# A helical minibinder against a Geotalea PilZ domain protein

The starting design is a 78-residue helical minibinder that lies across the strands of a PilZ domain protein from Geotalea.

Target sequence: MTNIVNDHEQRGKTRYTVRVAIFRGPDEKRLLQDYSINMSIGGLYIETSDLLPVDTILHVEFKLPGKEYPVACRAKVAWTNGPDSPKKAALPTGMGIQFLTLTIEDMHTIRDFLTHYDCVPTW

Starting binder sequence: QRPLTPREDIALFLARHLKKSGDTEKFRKVRRYYLKLRADKDGELSDREKREARSIMFDVANENPEEFKARRRAFEAQ

This is the structural model for those sequences.
Amino acid sequence: MTNIVNDHEQRGKTRYTVRVAIFRGPDEKRLLQDYSINMSIGGLYIETSDLLPVDTILHVEFKLPGKEYPVACRAKVAWTNGPDSPKKAALPTGMGIQFLTLTIEDMHTIRDFLTHYDCVPTW
Amino acid sequence: QRPLTPREDIALFLARHLKKSGDTEKFRKVRRYYLKLRADKDGELSDREKREARSIMFDVANENPEEFKARRRAFEAQ
């Protein structure tokens, strides 16, 4: 916690260490499997050597531990972290994705999961 | 016979895992999902059937991360 006045706003933007299986690809039928490194309410960081261009639109599926149903939504590649010139050297090669079509129910599911997660913010 | 898609490959792999562990009900749900995908008849699956099969697959994958990661690499080497 770096600022008590902005604590709730900071928590909504904080990324937590979350490692779950991710299916992602151009559509539901052409999905590849990867693992997440961290998650926020708005997105995921995926560990992968298969980097896609920024702004690529993806279908993404994952299931949070302890939740009954998987989340499935569209997402966008927001940034990439390459092996030669990483934007974040502390992270493995991969890409950050931003959720685009997250339902209100799925947003509550993610927020509930993250608020009960006892972990250190990754950034 | 056409090569497996990534989704078919992992569904078959996880179905075999479920059969070996003795979880007959979950095995049947994932196997049915795989067979419909393989036959290009996944449109015959209800939304509930798809959700259940995918949920089972995620549970097995989340419980077996090293096998799941290794299977991705094996599939890409084909």

Binder helix 3 crosses the middle of the site, with Phe58 on a patch around target Ala21 and Phe23, flanked by charged Glu61 and Lys63. Helix 1 reaches target Leu31 and Leu32, and helix 4 runs along target Gln33 and Tyr35. All structures and binding outcomes here come from computation, not measurement.

Each candidate is made from, and compared with, the working design, meaning the best so far. Substitutions are always in the binder.

## Helices 3 and 4 along the target strands

The first candidate is Asn62Arg+Lys69Arg. Asn62 touches target Val20 and hydrogen-bonds to the backbone of Ala21 and Lys63, while Lys69 rests on target Tyr35. The model expects binding to fall, and the pair is dropped. No reliable pose emerges. Position 62 is the likelier cause, since a long, charged arginine is a poor replacement for a short amide fitted against backbone.

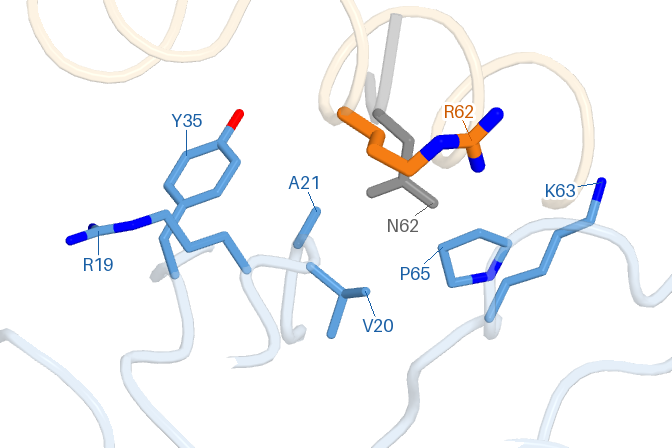
Asn62Arg near target Val20, Ala21 and Lys63, with the old side chain gray, the new one orange and target residues blue. In every panel, a dashed line is a polar contact in that particular model; the description keeps to bonds found in a majority of the models.

Arg54Asn+Phe68Thr replaces a salt bridge to target Glu61 and a ring touching target Ala21, Phe23, Gln33 and Tyr35. Should both be made, recognition is predicted to continue about unaltered, so the working design stays. Asn54 makes no lasting contact and Thr68 reaches only Tyr35. Binder Met57 settles onto target Phe23, which may compensate.

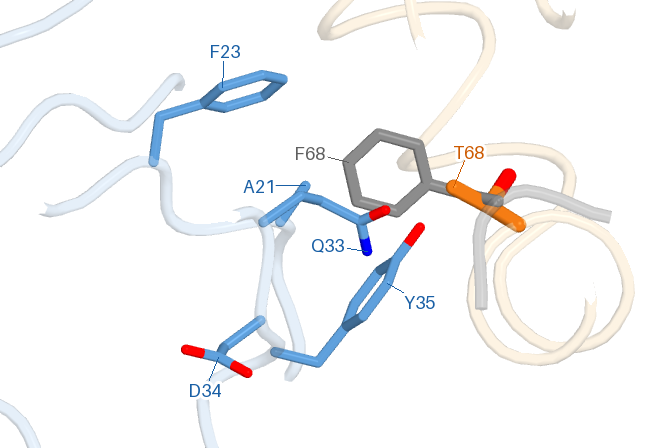
Phe68Thr beside target Ala21, Phe23, Gln33 and Tyr35.

Pro65Met changes a helix 4 residue lying on target Tyr35. With it in place, the target is engaged about as well in the model, and it is not kept. Methionine holds Tyr35 and adds target Arg19, but the extra reach seems to be worth little.

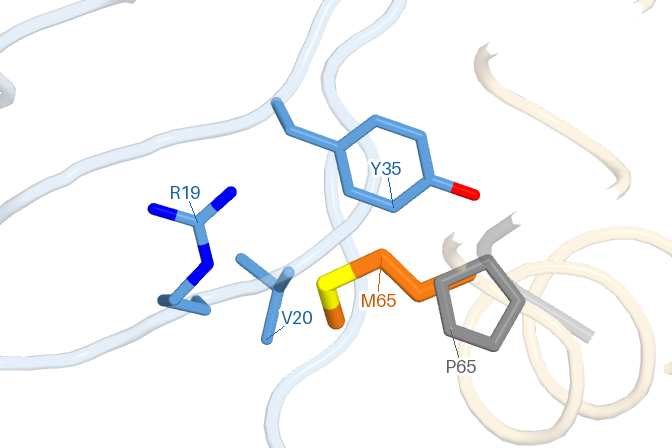
Pro65Met with target Arg19, Val20 and Tyr35.

Pro65His+Arg72Glu alters the same proline along with Arg72, which lies on target Leu32 and Gln33, bonds to the Gln33 backbone and pairs with Asp34, though close to the like-charged Arg24. Predicted binding falls, with no dependable pose, and the candidate is discarded. Glutamate would turn attraction to target Asp34 into repulsion, although the histidine may contribute too.

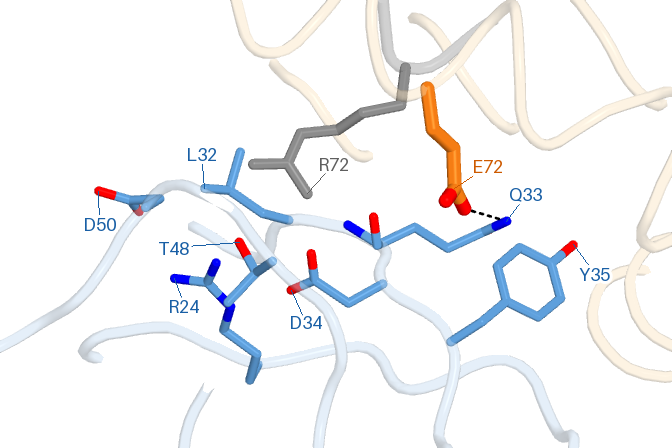
Arg72Glu near target Arg24, Leu32, Gln33 and Asp34.

Phe58Lys+Phe68Met replaces the helix 4 ring together with Phe58, which contacts target Ala21, Phe23, Glu61, Phe62, Lys63 and Pro70. Recognition is expected to deteriorate sharply, and neither is kept. The model cannot place the binder with confidence. Position 68 has already accepted threonine, so suspicion falls on putting a positive charge into a largely nonpolar patch beside target Lys63.

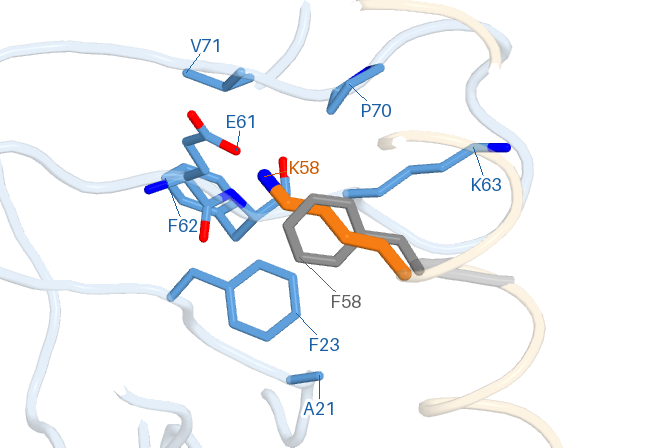
Phe58Lys, laid onto the earlier design's pose, among target Ala21, Phe23, Glu61, Phe62, Lys63 and Pro70.

In Asp42Ser+Ala61Gly, the loop aspartate has no persistent target contact and the alanine only grazes target Ala21 and Tyr35. The modelled target is engaged about as well as by the working design, which stands. Ser42 stays clear of the target. The Gly61 backbone hydrogen-bonds to target Tyr35 while binder Phe68 loses its backbone bond to target Gln33, possibly an even trade.

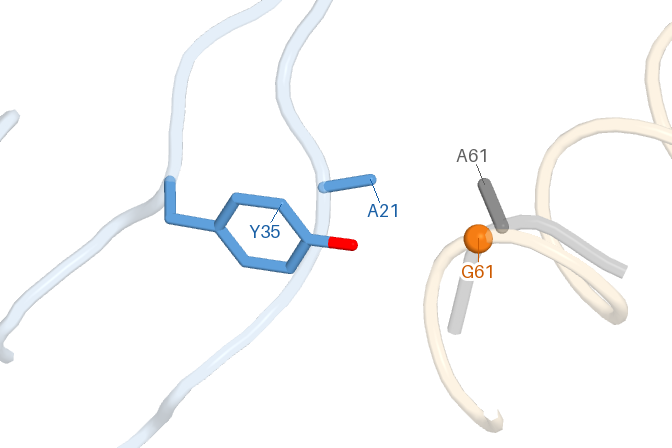
Ala61Gly next to target Ala21 and Tyr35.

Ala61Phe+Arg72Glu changes that same lightly touching alanine and the arginine paired with target Asp34. The model expects binding to fall steeply, and the pair is set aside. No trustworthy pose results. Both candidates carrying Glu72 have lost ground, and the larger loss here suggests that a ring at binder position 61 also crowds the target strands.

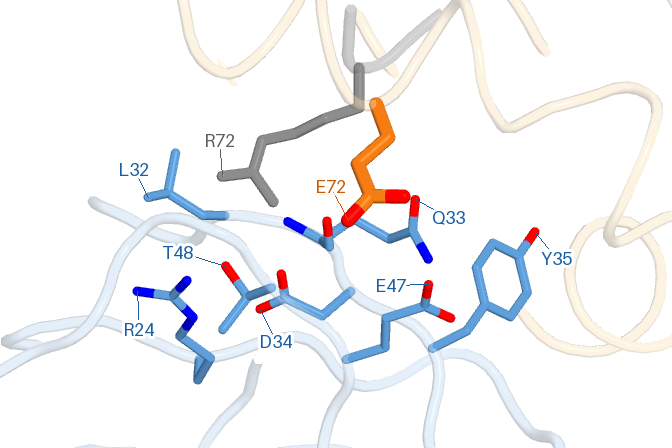
Arg72Glu with target Arg24, Leu32, Gln33, Asp34 and Tyr35.

Ile10Tyr+Phe68Ile swaps two residues that both touch target Phe23 and Gln33, with Phe68 also covering Ala21 and Tyr35. Predicted recognition continues much as before, and the pair is not adopted. Tyr10 keeps the isoleucine's partners, while Ile68 retains only Gln33 and Tyr35. Despite its broad footprint, the ring at 68 appears replaceable.

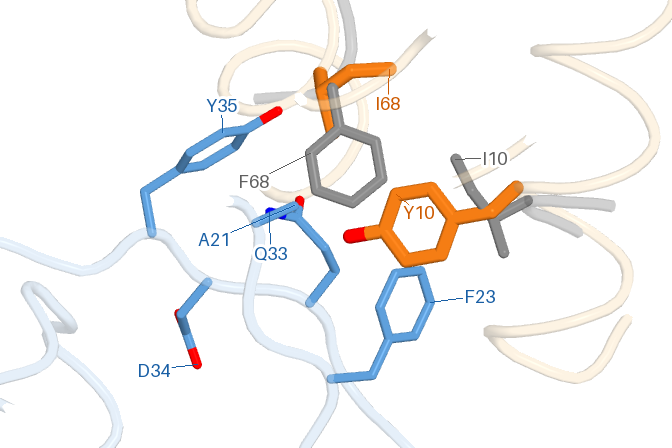
Phe68Ile and Ile10Tyr around target Ala21, Phe23, Gln33 and Tyr35.

## The central patch and its charged rim

Phe58Gln acts alone on the ring that spans target Ala21 to Pro70 at the center of the site. With it in place, the target is engaged about equally well in the model, so phenylalanine stays. Gln58 still lies against target Phe23, Phe62, Lys63 and Pro70, and binder Arg72 gains a salt bridge to target Asp50. The patch apparently accepts a neutral side chain that is not aromatic.

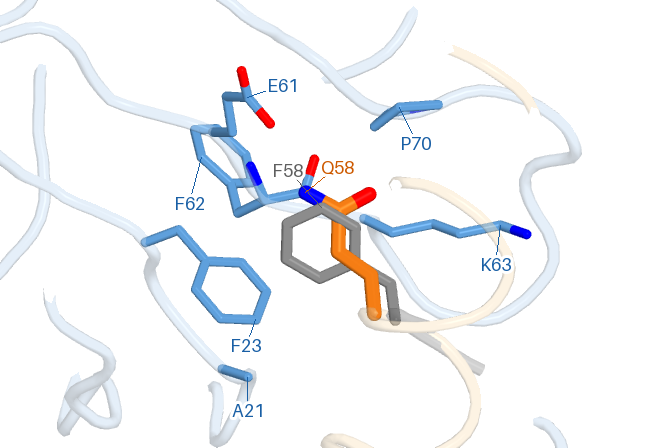
Phe58Gln among target Ala21, Phe23, Phe62, Lys63 and Pro70.

Arg54Lys+Lys69Arg exchanges the basic residues that pair with target Glu61 and rest on target Tyr35, respectively. The model expects binding to rise, and this becomes the working design. Lys54 bridges both Glu28 and Glu61 of the target, while Arg69 keeps Tyr35 and reaches Glu47. The added charge pairing is a plausible cause, though the credit cannot be divided. Arg69 being acceptable here also points to Arg62 as the first candidate's problem.

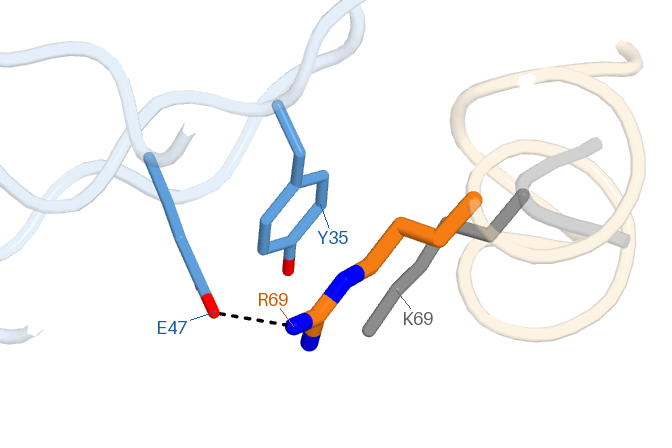
Lys69Arg with target Tyr35 and Glu47.

Met57Phe+Asn62Val changes a methionine that brushes target Phe23 and the asparagine bonded to the backbone of target Ala21 and Lys63. Should both be made, recognition is predicted to deteriorate greatly, so they are dropped. The pose becomes uncertain. Valine's side chain cannot hydrogen-bond, which supports a need for Asn62, but crowding by Phe57 is not excluded.

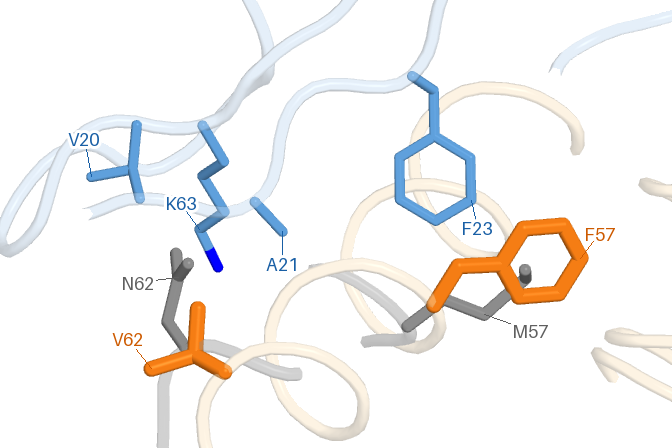
Asn62Val and Met57Phe near target Val20, Ala21, Phe23 and Lys63.

Phe58Leu returns to the ring on the patch around target Ala21 and Phe23. With this single substitution, the modelled target is engaged better, and leucine is carried forward. It keeps the ring's partners except target Pro70. Binder Asp42 now meets target Lys29 and the binder's Ala61 backbone bonds to target Tyr35, though a few other contacts lapse. A smaller hydrophobic side chain may let the helix seat more comfortably.

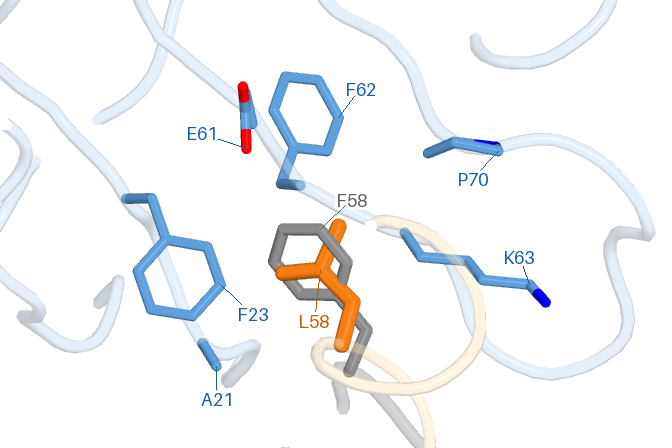
Phe58Leu among target Ala21, Phe23, Glu61, Phe62, Lys63 and Pro70.

In Ser55Ala+Val60Glu, the serine hydrogen-bonds to target Lys63 and touches Pro70, while the valine has no regular target partner. Predicted binding rises, and both join the working design. Ala55 nestles against Lys63 and Pro70, and Glu60 stays out of contact. Alanine favors helices and suits these nonpolar ring and chain carbons, but an indirect benefit from Glu60 is also possible.

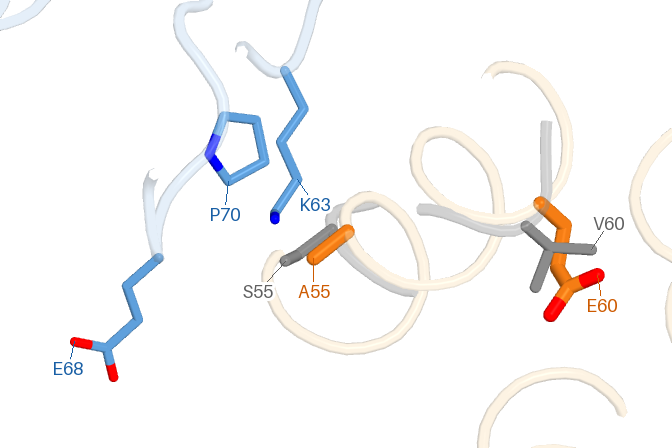
Ser55Ala and Val60Glu, with target Lys63, Glu68 and Pro70.

## The interface edges and the target loop around Lys29

Leu37Met+Asn64Lys changes residues that only skim target Lys29 and Tyr35, respectively. Recognition is expected to continue essentially unaltered, and neither is retained. Met37 has no stable contact and Lys64 remains marginal, so both are probably too peripheral to matter much.

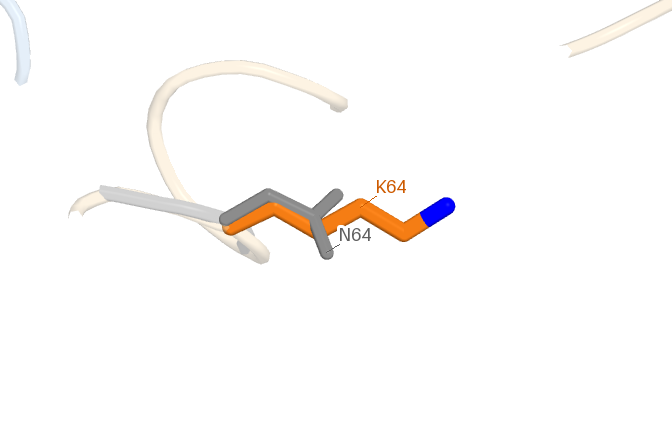
Asn64Lys, with no target residue near enough to be drawn.

Leu37Phe+Lys54Tyr replaces the same leucine near target Lys29 and the lysine bridging target Glu28 and Glu61. With these in place, the target is engaged worse in the model, and the working design stays. Phe37 leans on Lys29, while Tyr54 touches Glu61 but forms no salt bridge. Lost charge may contribute, yet Asn54 was tolerated earlier, so the bulk of either ring could matter as much.

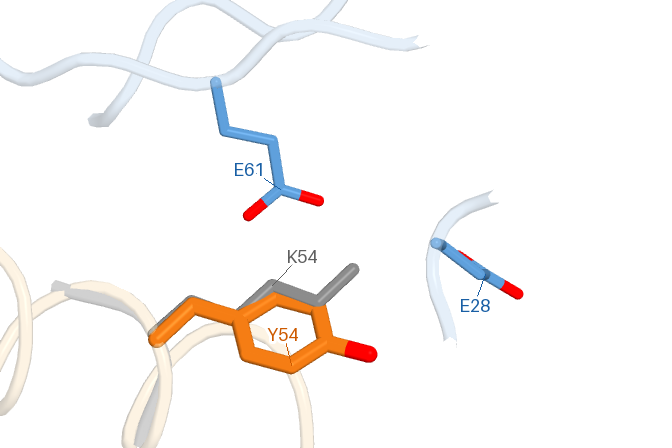
Lys54Tyr beside target Glu28 and Glu61.

Arg7His+Leu14Ala alters helix 1. Arg7 bonds to the backbone of target Glu28, lies along Lys29 with a backbone-to-backbone bond and pairs with Glu61, while Leu14 makes no steady target contact. The model expects binding to rise substantially, and the pair is carried forward. His7 sits against target Phe23 and Leu31, its backbone bonding to that of Leu31. Binder Lys54 takes over the Glu28 backbone bond and gains Phe23, and binder Asp42 returns to Lys29. A compact ring likely suits this nonpolar spot and leaves room for Lys54, though Ala14 may help indirectly.

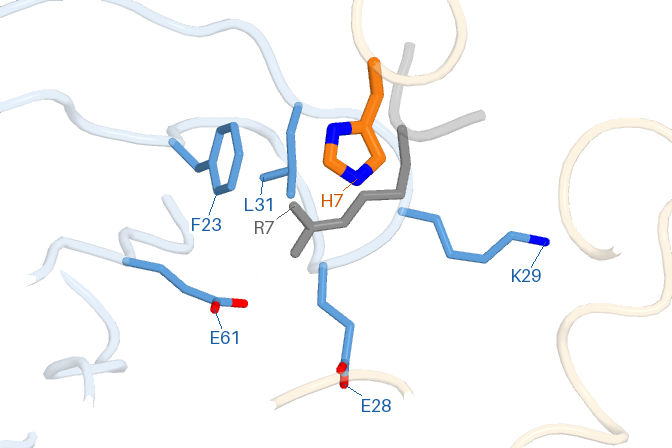
Arg7His among target Phe23, Glu28, Lys29, Leu31 and Glu61.

His7Arg+Arg69Met replaces the histidine on target Phe23 and Leu31 and the arginine on target Tyr35 and Glu47. Should both be made, predicted recognition deteriorates markedly, so neither is kept. Arg7 goes back to target Glu28, Lys29 and Glu61, and the contacts just gained by binder Lys54 and Asp42 vanish. Met69 holds Tyr35 but loses the salt bridge. Since Ala14 is still present, the reversal suggests that His7 matters, although its share cannot be separated from that of Arg69.

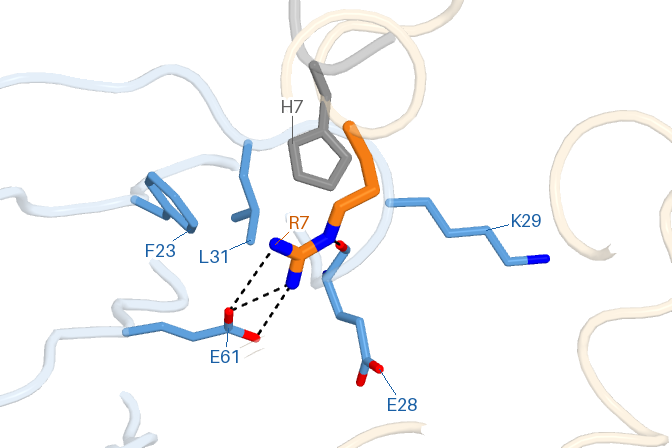
His7Arg among target Phe23, Glu28, Lys29, Leu31 and Glu61.

Arg51Glu+Lys54Met changes an arginine that grazes target Pro70 and the lysine that lies on target Phe23 and pairs with Glu28 and Glu61. The modelled target is engaged about as well as before, and the working design is unchanged. Glu51 rests on Pro70, Met54 keeps its packing against Phe23 and Glu61, and binder Ile10 gains Phe23. Packing by a flexible chain can apparently stand in for the salt bridges at 54.

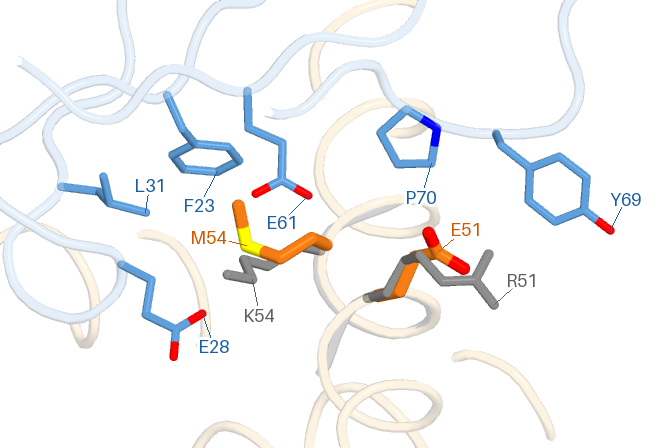
Lys54Met and Arg51Glu with target Phe23, Glu28, Glu61 and Pro70.

## The assembled interface

The best design carries Arg7His+Leu14Ala+Arg54Lys+Ser55Ala+Phe58Leu+Val60Glu+Lys69Arg. It is predicted to bind far better than the starting design, with a confidently modelled interface.

Final binder sequence: QRPLTPHEDIALFAARHLKKSGDTEKFRKVRRYYLKLRADKDGELSDREKREAKAIMLDEANENPEEFRARRRAFEAQ

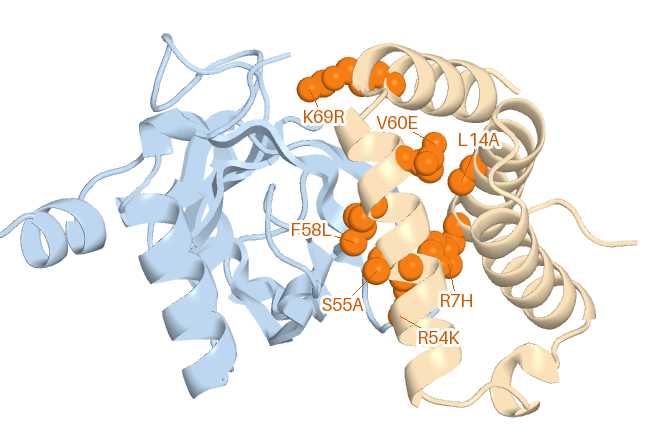
The whole final complex, with the target pale blue, the binder pale orange and side chains that differ from the start as orange spheres.

## What the predictions favor

The predictions favor modestly sized, uncharged side chains around target Phe23. Leucine at binder position 58 is the only improvement traced to a single substitution. Histidine at 7 covers target Phe23 and Leu31, and alanine at 55 fits against target Lys63 and Pro70.

Polar contacts frame this center. Binder Asn62 bonds to the backbone of target Ala21 and Lys63, while binder Asp59, Asp42 and Arg69 pair with target Lys63, Lys29 and Glu47, respectively. Position 54 suits a long, flexible chain, either lysine or methionine, and position 61 a small residue close to target Tyr35. Positions 10, 64, 65 and 68 each accept some variation.

The predictions argue against replacing Asn62, restoring Arg7, or placing lysine at 58 or glutamate at 72. Added rings at binder positions 37, 54, 57 and 61 are also suspect. Each of these warnings comes from paired substitutions, so the blame on any one residue remains an inference.